# Mutating a minibinder against threonine-tRNA ligase

Target, threonine-tRNA ligase from the Parcubacteria group (possibly a single domain): MKALILHANEYLVHAESPSTRIGDCEPEEWLGSDDNTGEGPPRPLKQAFVAERMEECLVVFFQVEEGDTEVMARSLCRYLKKCAKQFKTQRVMVAPFAHLSGSHPDPEIAKDLSSLVFKLCEKWNVNGHHVWEIGSSHWGWNKSLKLDVKGHLNAFKHWSSTKSAND

Starting binder, an 81-residue miniprotein: KKRDRDRRFRDSRDREDNEALAEEAFQALAEKFKDVEDIEFLQILIQIAESFLEKNGGQNPEVQEVLKDLQERLEELKKRQ

In silico complex, binder last:
């Protein structure tokens, strides 16, 4: 699992069209629909998700790689919380990518682990305290992106899941 | 002690350290993602470099070089289409 982590003044994405066969789901079906009936919510014909915007935030772009596990997703989530505290922000945009490298994981596994990272970040809001604002980017849409990264020392970081052979 | 000189010296050193760390971070970013074949992601990397240069006066030649390399890689990927 690889990640690029940014401290941003603004993240703005405009979803323009479906880009892949995997990404033809509505945003609420991707992130908010969890019913076991297999029924999706009614789809509004409106393009209400045309723009996703977050200000003064941590943005994480990450890819699930072949052989990734839940342990790695939890490790990334812990690192993201540390970075958000260092950035002094409680706003986090989670943006999974499918094609950052030549690794080609099972698409369903990639979707499940990407969703897990988002859900783990949402769980930072414990005991009814909604201190954290957690957003996500949609898979499989052609998007325009406007990104305004801060100019300070640690405004961008990279992270990879690794195994220590010496432990 | 050296409080009046330390403040000026520290400010100058902090700026130099920040520029060196930014240069190292952009070089590491370019190396980490050197095999990326995703046009959209390369455009994200380019925007990050452009935003950093804008906010730092456009004067960091090492970050400018990373930006040029990213733009060349993007151009090469577009040739495959």

The site combines a largely hydrophobic strand surface on the target (L4, L6, F61, L145 to V149, F156, H158) with neighboring loops (F97 to L100 and K150 to L153). The binder's first helix lies along target L153, F156, L4 and H158, and its connecting loop meets H99 and L100. Its second helix runs from target F97 to G151, hydrogen bonding to the backbone of L145, L147 and V149 on the way.

All structures here are models, and every binding outcome is a prediction drawn from them, not a measurement. Each design is made from, and compared with, the template, meaning the best sequence so far.

## E40D

E40D is predicted to leave the binder about as potent as the starting template. Binder E40, in the second helix, rests against target F97, whereas the shorter aspartate keeps the charge but only grazes the ring. Elsewhere, binder N56 gains a hydrogen bond to the backbone of target G151. Either the F97 contact matters little or the changes offset each other. The template keeps E40.

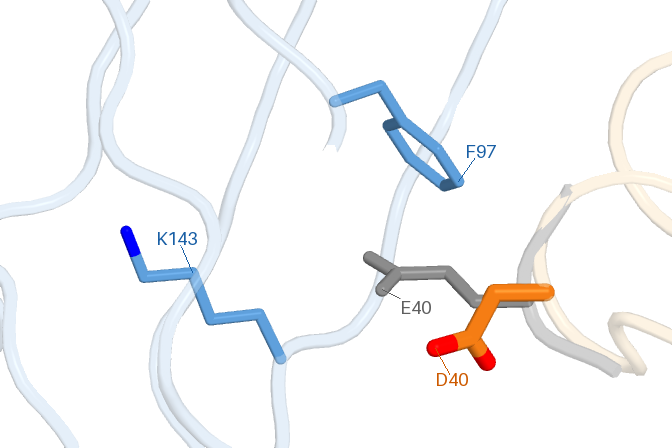
E40D near target F97 and K143, with the old side chain in gray, the new one in orange and target residues in blue. Each close-up shows one of several predicted models, with close polar atoms joined by dashes; the description keeps to bonds found in a majority of the models.

## Q47E

With Q47E, the modelled complex seems far more loosely bound. Binder Q47, in the second helix, hydrogen bonds to the backbone of target L145 and L147, while the variant cannot be placed reliably. Glutamate has nearly the same shape as glutamine but cannot donate a hydrogen bond when charged, so it probably suits this strand backbone poorly. Q47 stays.

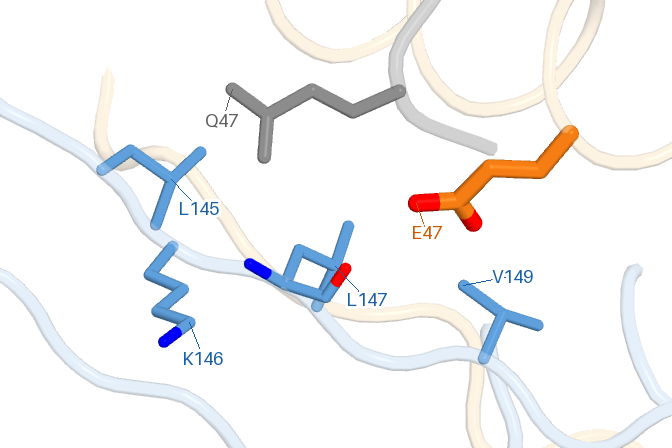
Q47E, overlaid on the template's pose, beside target L145, K146, L147 and V149.

## Q47Y

Swapping in Q47Y is expected to make a much weaker binder. Again the model finds no trustworthy placement. Tyrosine can donate a hydrogen bond, but its hydroxyl sits at the end of a rigid ring and is unlikely to reach the backbone groups that the glutamine amide serves. The mutation is dropped.

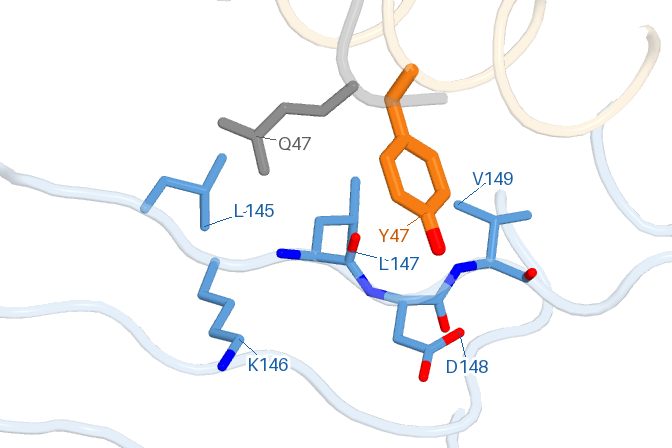
Q47Y, superimposed on the template's pose, along target L145 to V149.

## V36Y

If the binder carries V36Y, it is predicted to bind less strongly. Binder V36 sits in the connecting loop and makes a hydrophobic contact with target L100. The tyrosine variant's position on the target is uncertain, so its contacts cannot be read, though a large ring may be hard to fit where the two loops meet. The template retains valine.

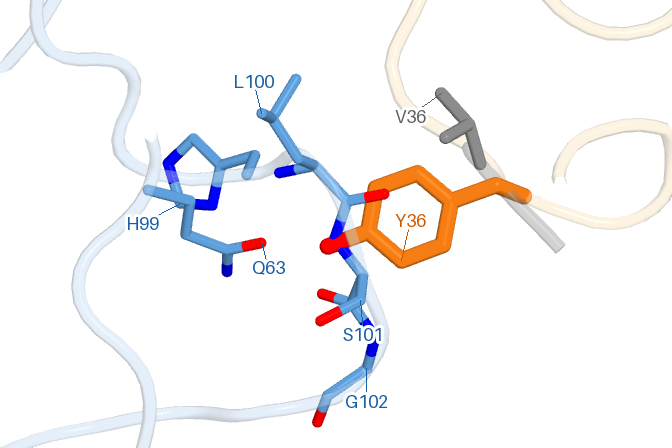
V36Y, laid onto the template's pose, near target Q63 and H99 to G102.

## D38N

The D38N variant's predicted grip on the target is far tighter than before. In the binder's loop, D38 touches target H99, and N38 touches F97 as well. Asparagine keeps the size but removes the charge, which plausibly makes it easier to settle against an aromatic ring.

The rest of the interface also shifts. Binder L29 trades target L4 for F156, F33 gains H158, and F52 gains L153, while Q47 loses its hydrogen bond to L145. The benefit may therefore be partly indirect. D38N becomes the template.

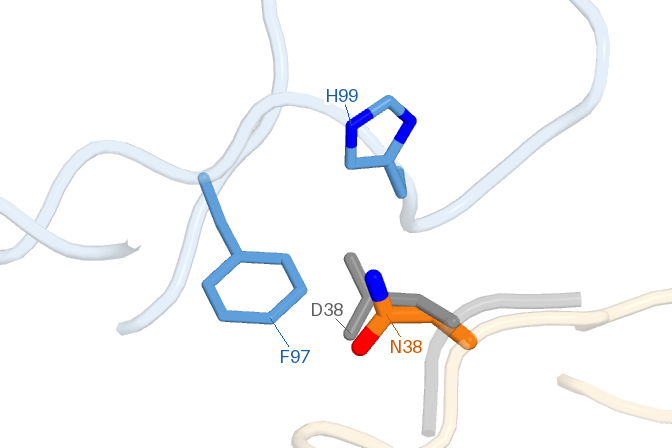
D38N beside target F97 and H99.

## K32N

K32N may render the binder much less potent than the D38N template, according to the prediction. Binder K32, in the first helix, lies against target H158. N32 keeps that contact, adds a hydrogen bond to it, and bonds through its backbone to target K2. However, binder F33 loses target H158, V36 loses L100, and N38 loses H99. The new polar bonds apparently do not repay the lost packing, and asparagine is also a poorer helix former than lysine. K32 is kept.

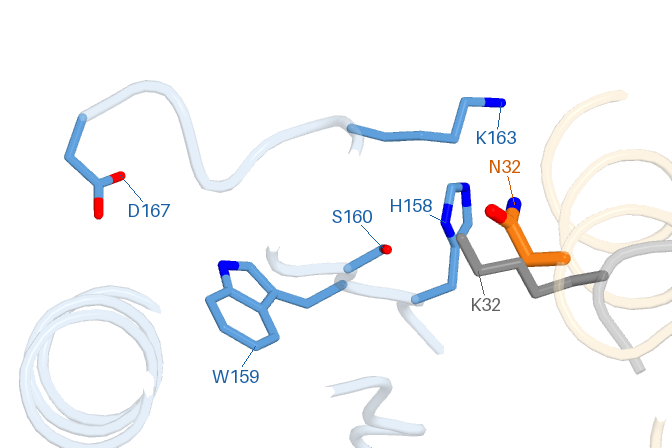
K32N near target H158, W159 and S160.

## A49V

With A49V, the complex seems more loosely bound in the model. Position 49, in the binder's second helix, makes no lasting target contact as either alanine or valine, so contacts do not explain the result. The branched side chain might strain the helix or disturb the binder's own packing. It is not carried forward.

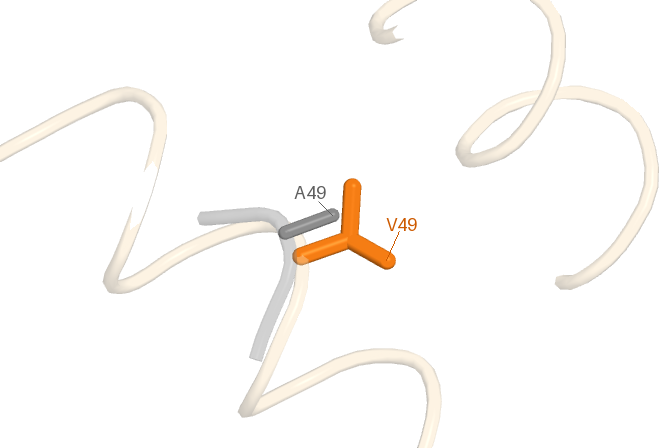
A49V, with no target residue close enough to be drawn.

## Q47N

Swapping in Q47N should, by prediction, leave a far weaker binder. In this template, binder Q47 hydrogen bonds to the backbone of target L147, and the asparagine variant has no dependable docked structure. It retains the amide but is one methylene shorter. Taken with glutamate and tyrosine, this suggests that the position needs both the amide and glutamine's reach. The template is unchanged.

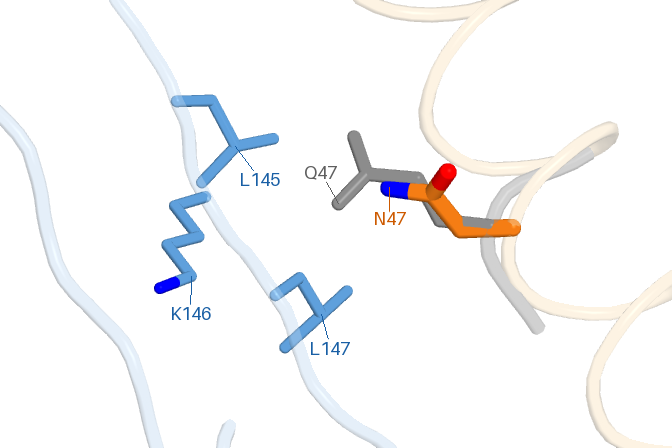
Q47N facing target L145, K146 and L147.

## A22S

If the binder is given A22S, it is expected to bind far less strongly. Binder A22, in the first helix, only brushes target L153, and the serine variant's binding geometry is left unresolved. So light a contact hardly explains the effect. Alanine may matter because it is small, nonpolar and favorable in a helix. It stays in place.

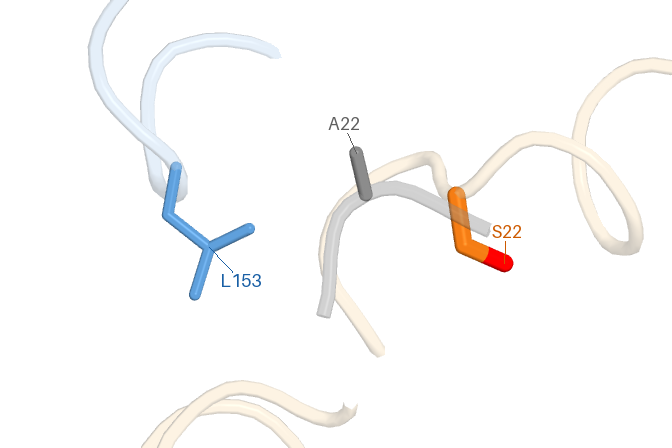
A22S next to target L153.

## F26V

The F26V variant's computed hold on the target is much looser than the template's. Binder F26, in the first helix, sits against target F156, while the valine variant cannot be positioned with confidence. Valine is still hydrophobic, but it probably lacks the reach and broad face needed to cover the target's ring. F26 is retained.

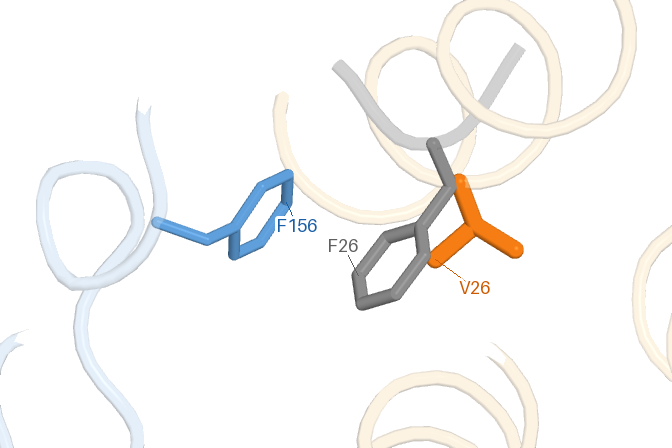
F26V, placed on the template's pose, opposite target F156.

## A22R

A22R is predicted to render the binder far less potent. Where alanine skims target L153, arginine contacts H152 and L153 and hydrogen bonds to the H152 backbone. Binder L29 regains target L4, but F33 loses L4, V36 loses L100, and F52 loses L153. The long side chain seems to win local contacts at the expense of hydrophobic packing across the site. The mutation is set aside.

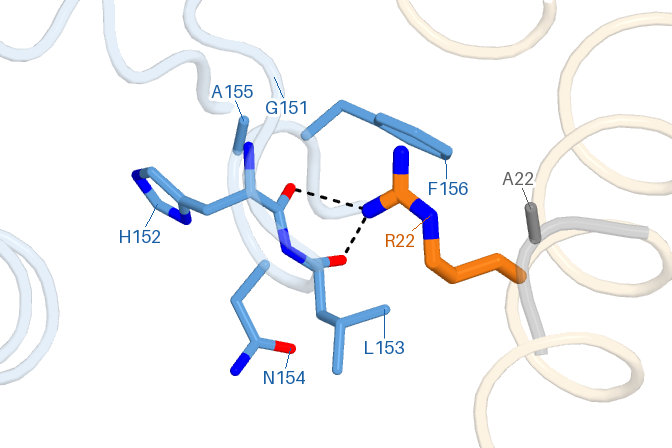
A22R alongside target G151 to F156.

## A22E

With A22E, the predicted complex appears much more loosely bound. Alanine's faint contact with target L153 gives way to a model with no reliable binding position. Since either charge fares badly, as does neutral serine, the sign of the charge is unlikely to be the issue. The template keeps A22.

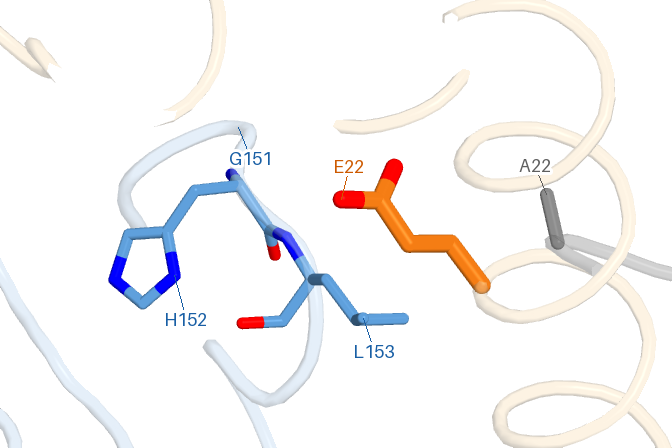
A22E near target G151, H152 and L153.

## I48V

Swapping in I48V is predicted to yield a stronger binder. In the template, I48 of the second helix touches target L4, L6 and F156. Valine, one carbon smaller, keeps L6 and F156.

Binder Q47 now recovers its hydrogen bond to the backbone of target L145 and nestles against L147. Binder N38 exchanges its packing against target H99 for a hydrogen bond to that residue's backbone, while L29 loses its firm contact with F156. A little less bulk may let the helix seat better against the strand. The template becomes D38N/I48V.

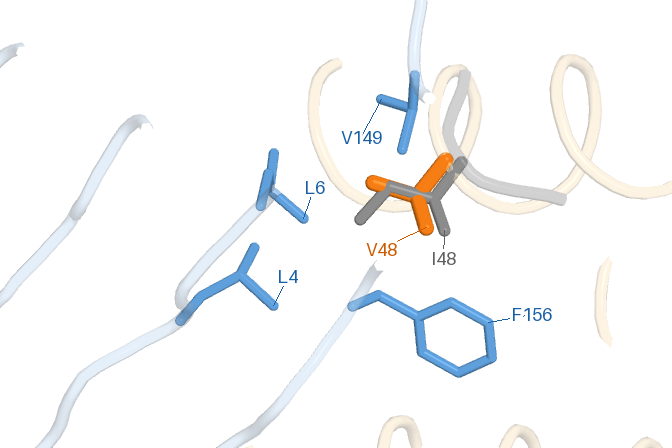
I48V among target L4, L6, V149 and F156.

## A22I

If the new template takes A22I, it is computed to bind much less strongly. Isoleucine makes a fuller contact with target L153 than alanine does, while binder A28 gains target H158 and L29 regains F156. These added contacts do not account for the decline. Polar, charged and hydrophobic replacements all fare poorly here, which suggests that the helix has little room for anything larger than alanine. A22 remains.

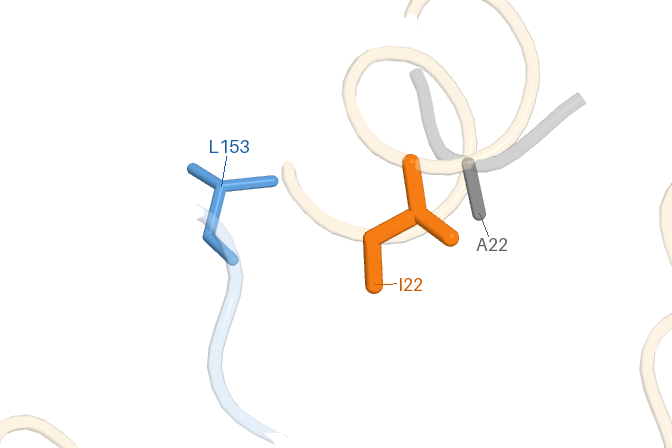
A22I against target L153.

## L29F

The L29F variant's modelled grip is far looser than before. Binder L29, in the first helix, lightly touches target L4, F156 and H158, whereas phenylalanine presses against L4, F156 and K157. Binder N38 returns to packing against target H99 but loses F97 and its hydrogen bond to the H99 backbone, and F52 loses G151. The larger ring may shift the binder enough to disturb distant contacts. L29 is kept.

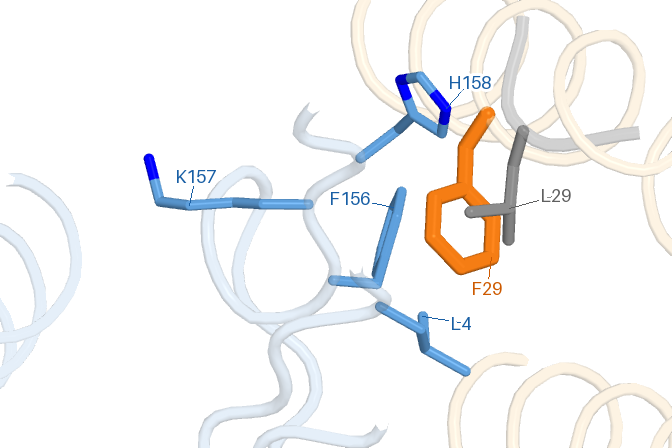
L29F beside target L4, F156, K157 and H158.

## The resulting binder

The best design overall is D38N/I48V. It is predicted to bind far more strongly than the starting sequence, and its interface is modelled with confidence.

Final sequence: KKRDRDRRFRDSRDREDNEALAEEAFQALAEKFKDVENIEFLQILIQVAESFLEKNGGQNPEVQEVLKDLQERLEELKKRQ

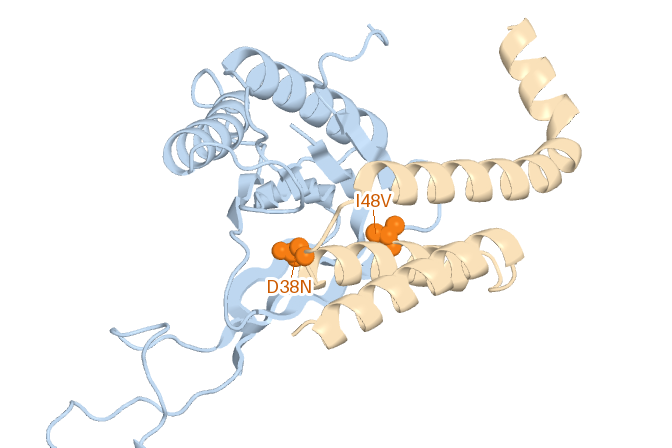
The final complex, with the target in pale blue, the binder in pale orange and the side chains that differ from the start as orange spheres.

## What this target wants from a binder

The predictions favor closely fitted hydrophobic side chains over the target's strands. Binder position 26 does better with an aromatic ring against target F156, and position 48 does better with valine than isoleucine over L6 and F156. Binder F33, F41, I44 and F52 complete this surface in the model, although none is tested by mutation.

The favored polar groups meet the target's backbone: glutamine at binder position 47 for L145 and L147, and neutral asparagine at 38 for H99, beside F97. Binder S51, K55 and N56, also untested, extend this bonding to target V149 and G151, with K55 forming a salt bridge to D148. At binder position 32, lysine is preferred to asparagine against target H158, while position 40 accepts either acidic residue.

The predictions argue against enlarging binder A22, L29, V36 or A49, shrinking F26, or changing the length or chemistry of Q47. Extra contacts at a mutated position are no guarantee of better predicted binding, particularly when they cost contacts elsewhere in the site.